The target was 4a-hydroxytetrahydrobiopterin dehydratase from a Nitrospirota bacterium.

Target sequence: METAMDSGWIESGSAIEREFTFSSYLDGAKFAATVAEKAEEVAHHPDIVIGYKKVKIITTTHDRGDTVTQKDINLANEIDTLYQAG

Starting nanobody, numbered sequentially along the chain: EVQLQASGGGLVQAGGSLRLSCAASGSSFTVFRMAWYRQSPGKERELVAKSSLKGKTYADSVKGRFTISNDAAKNTVDLQMNSLKPEDTAVYYCNAVAYVRGPSGSSLENVWGQGTQVTVSS

Backbone model:
Amino acid sequence: METAMDSGWIESGSAIEREFTFSSYLDGAKFAATVAEKAEEVAHHPDIVIGYKKVKIITTTHDRGDTVTQKDINLANEIDTLYQAG
Amino acid sequence: EVQLQASGGGLVQAGGSLRLSCAASGSSFTVFRMAWYRQSPGKERELVAKSSLKGKTYADSVKGRFTISNDAAKNTVDLQMNSLKPEDTAVYYCNAVAYVRGPSGSSLENVWGQGTQVTVSS
Repeated sequence: METAMDSGWIESGSAIEREFTFSSYLDGAKFAATVAEKAEEVAHHPDIVIGYKKVKIITTTHDRGDTVTQKDINLANEIDTLYQAG
Repeated sequence: EVQLQASGGGLVQAGGSLRLSCAASGSSFTVFRMAWYRQSPGKERELVAKSSLKGKTYADSVKGRFTISNDAAKNTVDLQMNSLKPEDTAVYYCNAVAYVRGPSGSSLENVWGQGTQVTVSS
């Protein structure tokens, strides 16, 4: 099982994923939108699922046959930094 | 750029109440966290209350007396201070962590407002 620095990312099929929790639905949505903007900047895009007071993020590298690469690890670390700063 | 403007300080008798307000302004930003810190003479700046993505946190010395709240439409955070004590006397500072969008990219910025004096007389 591959993780990004013991940060709570887990392997799910050929991707890594993490669920983040929030004190409100709107805080989750704001976080998700910011992750999407970061993804656009680095040209690597995860699936983002906004639930009630939680956001699940799933990342894999599609052009490598849907496998976890350093792009996914780098994105996961950046997402963790955003969450920890908030 | 994001700037913070704090207001609402002043002189109050012990047992009284004050409400501090902090407004974030600037262009193209999303506020992730807002917090209130305070600093008494001869002491280090200490966290009073924080409203973050994970909820609200209070210093033990103010629990039950102070309440932090935010208004997303106005980009403001308030600190309601009740049952004030002389030891609450300090300069209060607003702090924010914001994601700021600029022409060379976006970044998380840690921003501080100017202090506002709160004085609680016995």

All structures and binding changes described here were computational predictions, not experimental observations.

## Mutant 1: G55V

When G55V was introduced into the starting nanobody, predicted binding was greatly weakened. G55, in CDR2, had only grazed target S23, yet with valine the binder had no reliable placement. Glycine may have been needed for its small size or backbone flexibility. The starting design remained the template, meaning the best design so far, on which the next mutant was built.

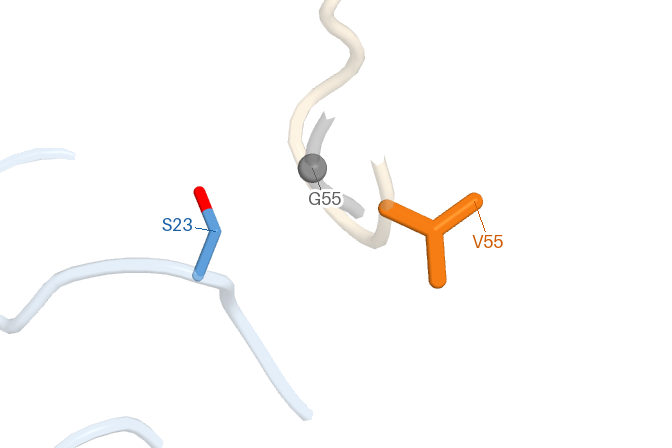
G55V beside target S23, with the old side chain in gray, the new one in orange and the target in blue. These views use one predicted model apiece and draw its polar contacts as dashes; the discussion ignores those that don't recur across predictions.

## Mutant 2: V31L

Introducing V31L was predicted to leave binding intact. The backbone of binder V31, in CDR1, had hydrogen-bonded to target K30. Leucine only brushed that lysine, and binder R101 stopped packing against target E37. These losses apparently cost little, but the mutation offered no advantage and was not kept.

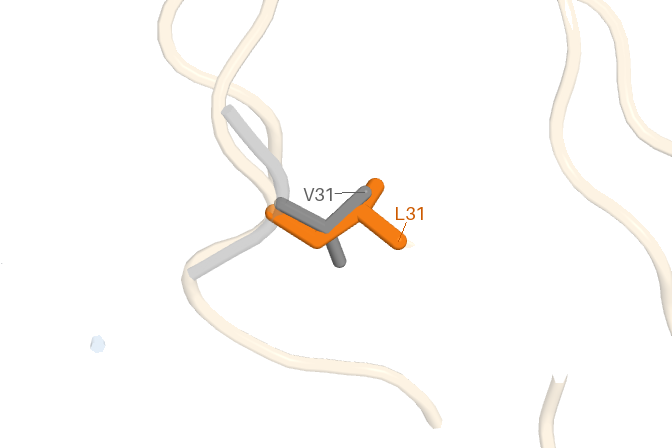
V31L, with no target residue near enough to be drawn.

## Mutant 3: F32H

The F32H mutant lost a great deal of predicted affinity and was dropped. F32, in CDR1, had rested against target T34, L82 and G86, whereas histidine gave no dependable model of the complex. Its smaller, more polar ring probably suited this largely nonpolar patch poorly.

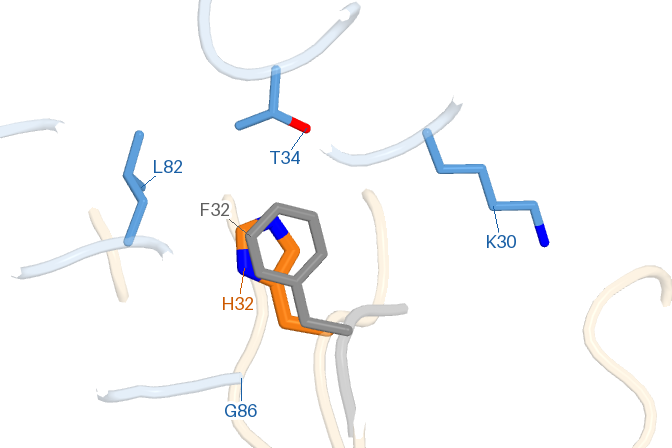
F32H with target K30, T34, L82 and G86.

## Mutant 4: F32S

Versus the template, F32S was predicted to be a far weaker binder, so F32 stayed. Serine removed the ring that had covered target T34, L82 and G86, and the binding mode again became uncertain. A short polar side chain presumably could not replace that packing.

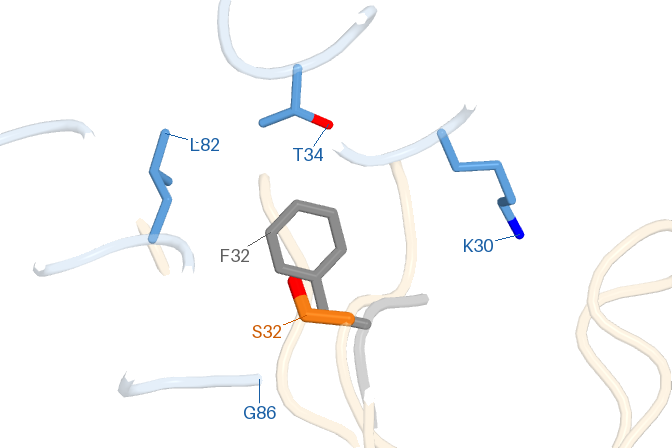
F32S with target K30, T34, L82 and G86.

## Mutant 5: L53W

Modelled binding under L53W was improved. In CDR2, L53 had packed against target F22, D27 and G86, with a backbone-to-backbone hydrogen bond to S23. Tryptophan kept these contacts, reached target F31, L82 and Y83, and added hydrogen bonding to S23 and G86. The large ring appeared to fill a hydrophobic pocket that leucine had only partly occupied.

Elsewhere, binder F32 gained contact with target A85, while binder S52 lost its bond to target G86 and L108 its packing against target L82. The L53W mutant became the template.

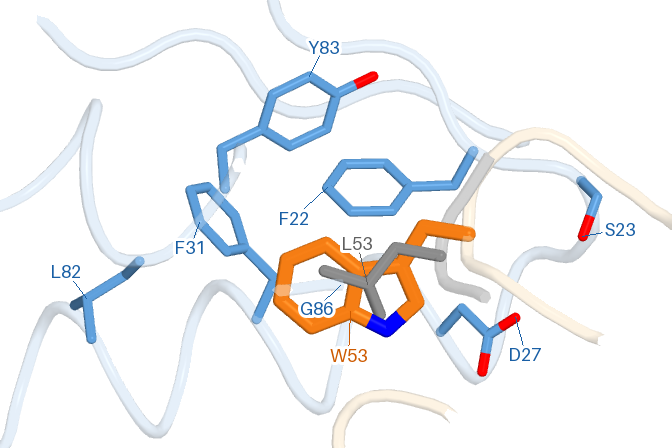
L53W among target F22, S23, D27, F31, L82, Y83 and G86.

## Mutant 6: R33L

When R33L was introduced into the new template, computed binding was weakened. R33, in CDR1, had lightly touched target A85 and G86. Leucine packed against G86, and binder K54 gained a hydrogen bond there, but the bonds from binder W53 to target G86 and from S106 to target E41 disappeared. Those losses may have outweighed the gains, and R33 was retained.

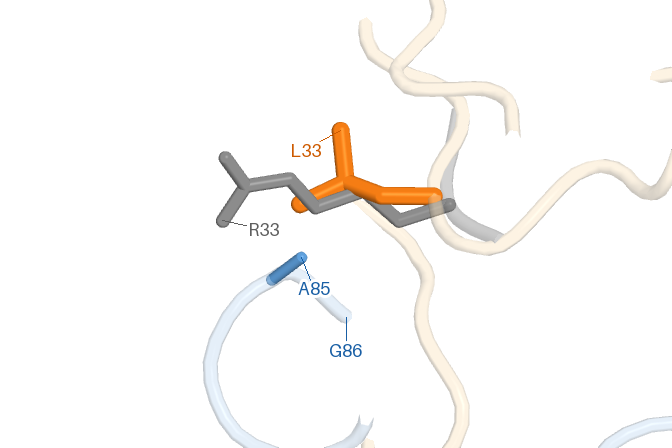
R33L beside target A85 and G86.

## Mutant 7: T30Y

Introducing T30Y lowered predicted binding, and the template was unchanged. Threonine and tyrosine at this CDR1 position both lay against target K30, so the added bulk found no new partner. In CDR2, S52 and K54 gained packing against target G86, while W53 lost its backbone bond to G86 and bonded to target Y83. These shifts did not clearly explain the decline.

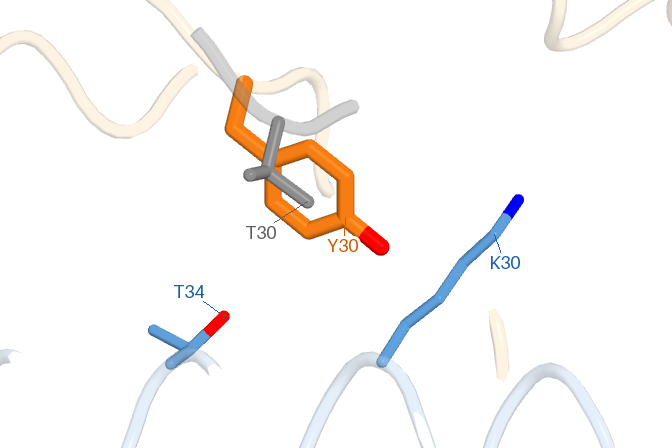
T30Y near target K30 and T34.

## Mutant 8: Y99N

The Y99N mutant lost predicted affinity and was set aside. Y99, in CDR3, had packed against target T34 and L82, whereas asparagine only skimmed T34 and E37. Binder W53 also lost its packing and hydrogen bond with target G86, although S52 gained contact there. The cost could have arisen at either loop.

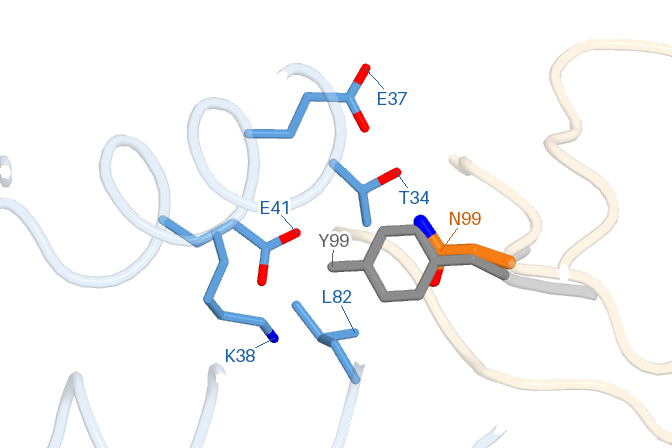
Y99N with target T34, E37, K38, E41 and L82.

## Mutant 9: W53V

Versus the template, W53V was expected to bind far more weakly. Valine still met target F22 and D27 and kept the backbone pairing with S23, but no longer reached F31, L82, Y83 or G86. New packing by binder S52 and K54 against target G86, and by L108 against target T81, did not compensate. This supported the idea that the pocket needed filling, and W53 stayed.

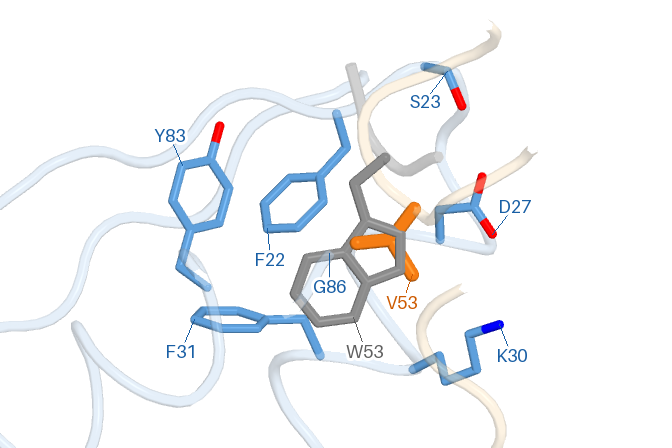
W53V among target F22, S23, D27, K30, F31, Y83 and G86.

## Mutant 10: L108D

Predicted binding under L108D was severely impaired. L108, in CDR3, had leaned on target A85; with aspartate, no well-defined complex emerged. A carboxylate is costly to strip of water, and a nonpolar alanine probably offered little in return. The mutation was discarded.

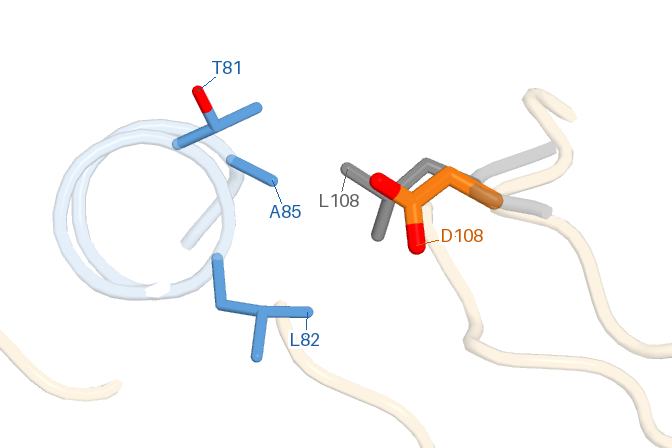
L108D near target T81, L82 and A85.

## Mutant 11: F32Y

When F32Y was introduced, modelled binding was sharply weakened. In this template, F32 had contacted target T34, L82, A85 and G86. Tyrosine added only a hydroxyl, yet the binder could no longer be placed reliably. Together with the histidine and serine results, this suggested a snug site intolerant of polar groups. F32 was kept.

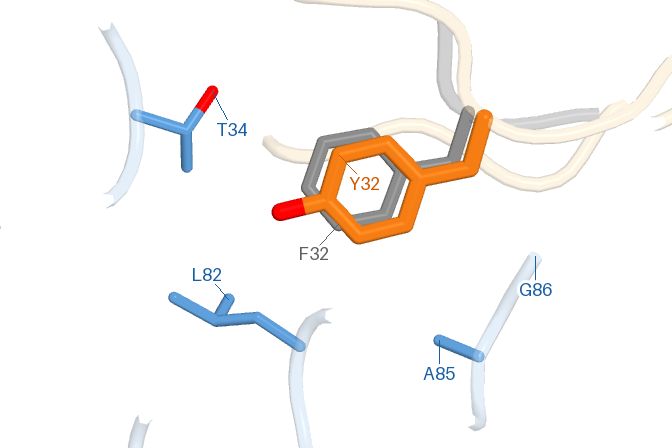
F32Y with target T34, L82, A85 and G86.

## Mutant 12: S106I

Introducing S106I greatly lowered predicted binding. S106, in CDR3, had hydrogen-bonded to target E41, and the mutant had no convincing bound arrangement. Isoleucine lacks a hydroxyl, and its branched hydrocarbon may also have crowded the loop beside the charged glutamate. The template kept serine.

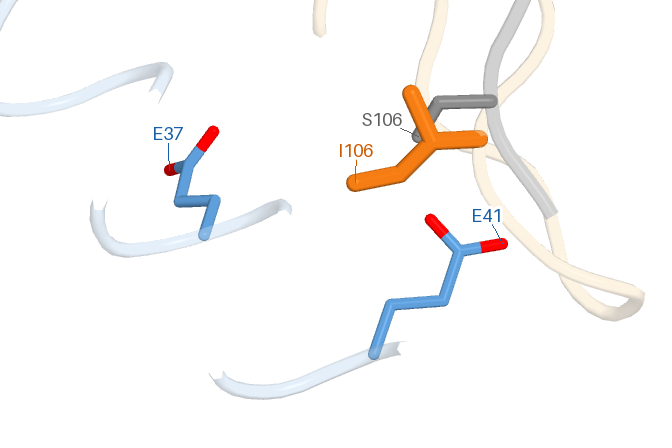
S106I beside target E37 and E41.

## Mutant 13: V31D

The V31D mutant lost computed affinity and was not adopted. Aspartate might have formed a salt bridge with target K30, but made only glancing contact, and the backbone bond to that lysine disappeared. Leucine had lost the same bond harmlessly, so charge or reduced hydrophobicity seemed a likelier cause. Binder W53 also lost its backbone bond to target G86, while S52, K54 and L108 gained packing.

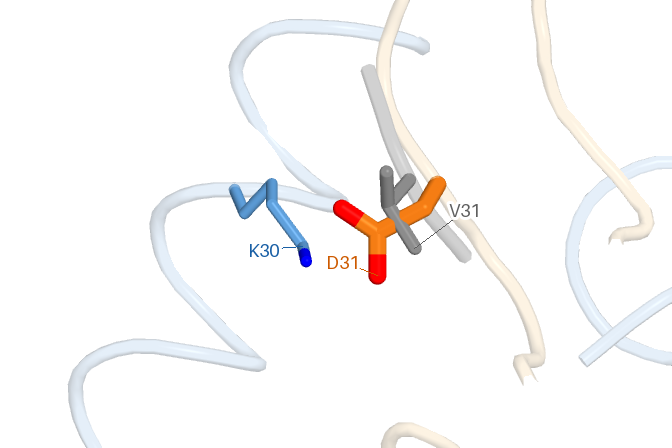
V31D beside target K30.

## Mutant 14: K54H

Versus the template, K54H was predicted to be the stronger binder. Both side chains at this CDR2 position packed against target Y83, so the contacts alone did not explain the gain. Histidine's flat ring may have fitted against the tyrosine better than a flexible, charged lysine. The template now carried L53W and K54H.

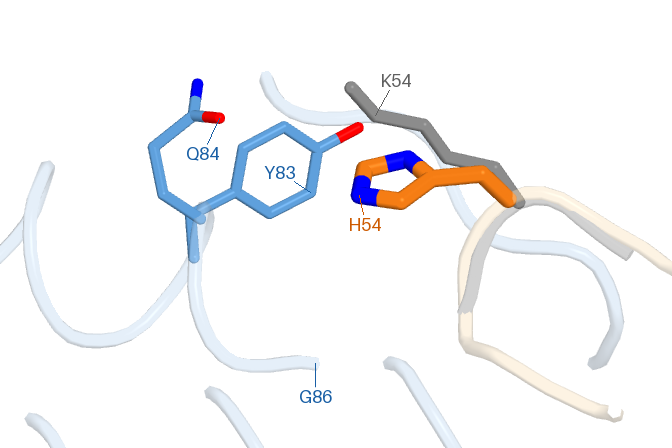
K54H near target Y83, Q84 and G86.

## Mutant 15: W53F

Computed binding under W53F was improved. With H54 beside it, W53 had packed against target F22, D27, F31, Y83 and G86 and paired with the backbone of S23. Phenylalanine preserved all of this and added hydrogen bonding from its backbone to S23 and G86.

Binder G55 also bonded to target S23, and V97 and L108 gained packing against target A85 and L82, respectively. Binder F32 lost contact with target A85, and framework A72 its bond to target K30. The smaller ring plausibly filled the pocket while letting the loop settle better. F53 joined H54 in the template.

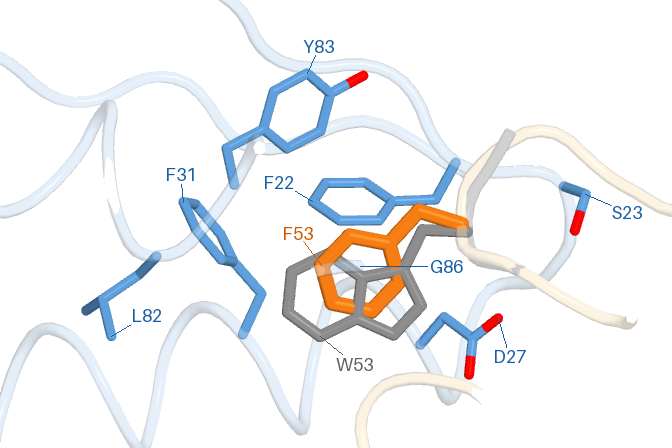
W53F among target F22, S23, D27, F31, L82, Y83 and G86.

## Mutant 16: F53S

When F53S was introduced, predicted binding fell steeply, and the binder's position became uncertain. Serine had the same backbone groups available for hydrogen bonding, but no ring to set against target F22, F31 and Y83. The backbone bonds therefore probably relied on a side chain anchoring the loop. F53 remained.

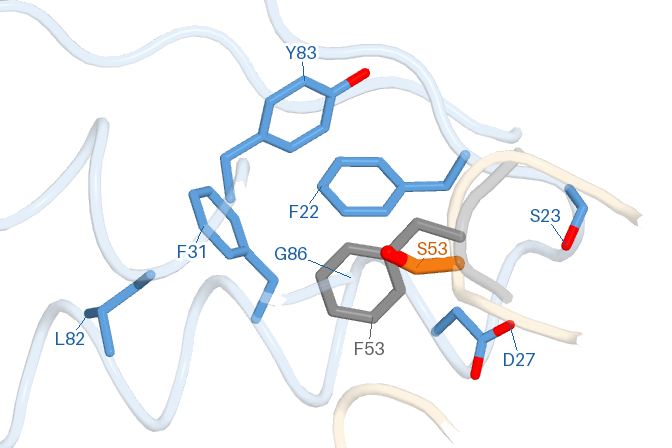
F53S among target F22, S23, D27, F31, L82, Y83 and G86.

## Mutant 17: Y99W

Introducing Y99W left modelled binding essentially unchanged. Tryptophan kept tyrosine's packing against target T34 and L82 and added a hydrogen bond to E37. Binder F32 regained target A85, while A72 lost contact with target L26. The new bond may have done little more than replace one to water, and the mutation was not carried forward.

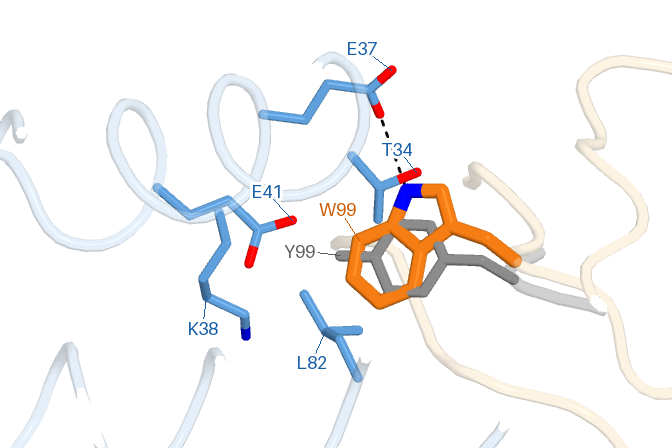
Y99W with target T34, E37, K38, E41 and L82.

## Mutant 18: G55F

The G55F mutant lost much of its predicted affinity and was rejected. The backbone of G55 had bonded to target S23, but phenylalanine made no consistent target contact, and binder S52 lost its own bond to S23. New bonds from binder H54 to target Y83 and from A72 to target K30 were not enough. As with valine, adding a side chain seemed to disturb CDR2.

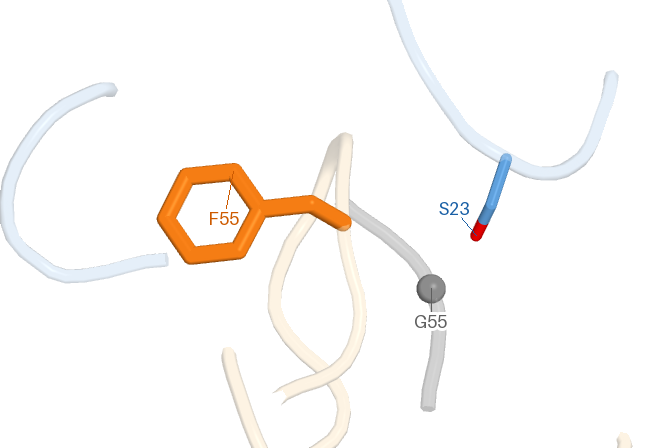
G55F beside target S23.

## Mutant 19: Y99S

Versus the template, Y99S was predicted to bind about equally well, and Y99 stayed. Serine gave up the packing against target T34 and L82, only grazing T34, while binder S106 gained hydrogen bonds to target K38 and E41. These may have compensated in a way not seen with asparagine. A ring at position 99 thus appeared dispensable.

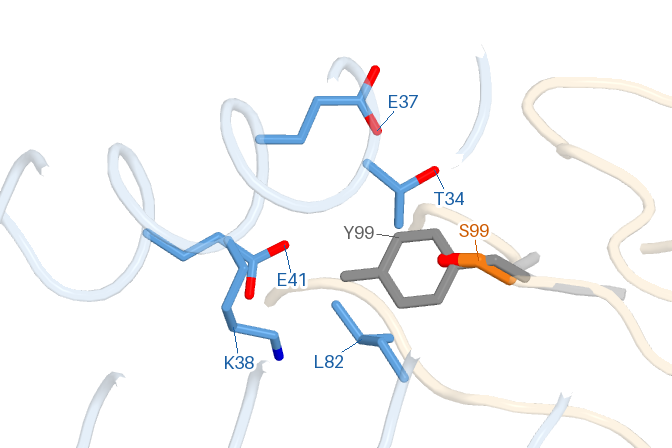
Y99S with target T34, E37, K38, E41 and L82.

## The resulting design

The best design carried L53F and K54H relative to the starting nanobody. It was predicted to bind far better than the start, with a confidently modelled interface.

Final sequence: EVQLQASGGGLVQAGGSLRLSCAASGSSFTVFRMAWYRQSPGKERELVAKSSFHGKTYADSVKGRFTISNDAAKNTVDLQMNSLKPEDTAVYYCNAVAYVRGPSGSSLENVWGQGTQVTVSS

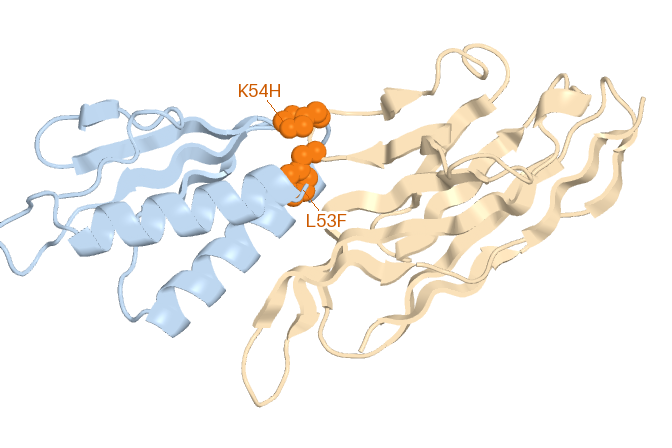
The whole final complex, with the target in pale blue, the binder in pale orange and the side chains changed by L53F and K54H as orange spheres.

## What the target favored

The predictions favored an aromatic anchor at binder position 53, set among target F22, F31 and Y83, with its backbone bonded to target S23 and G86. Phenylalanine outperformed tryptophan, which had outperformed leucine, while valine and serine were very poor. Beside this anchor, histidine was preferred to lysine at 54, facing target Y83, and glycine to valine or phenylalanine at 55.

In the other loops, the models favored binder F32 against target T34, L82 and G86, nonpolar L108 against target L82 and A85, and small, polar S106 bonded to target E41. Binder R101 formed a salt bridge with target E37, but was never mutated. Binder position 31 accepted leucine but not aspartate, and 99 accepted tryptophan or serine but not asparagine. T30Y and R33L both lowered predicted binding.

The changes most worth avoiding, by these predictions, were polar groups at binder position 32, a small side chain at 53, bulk at 55, a branched hydrophobe at 106 and a negative charge at 108.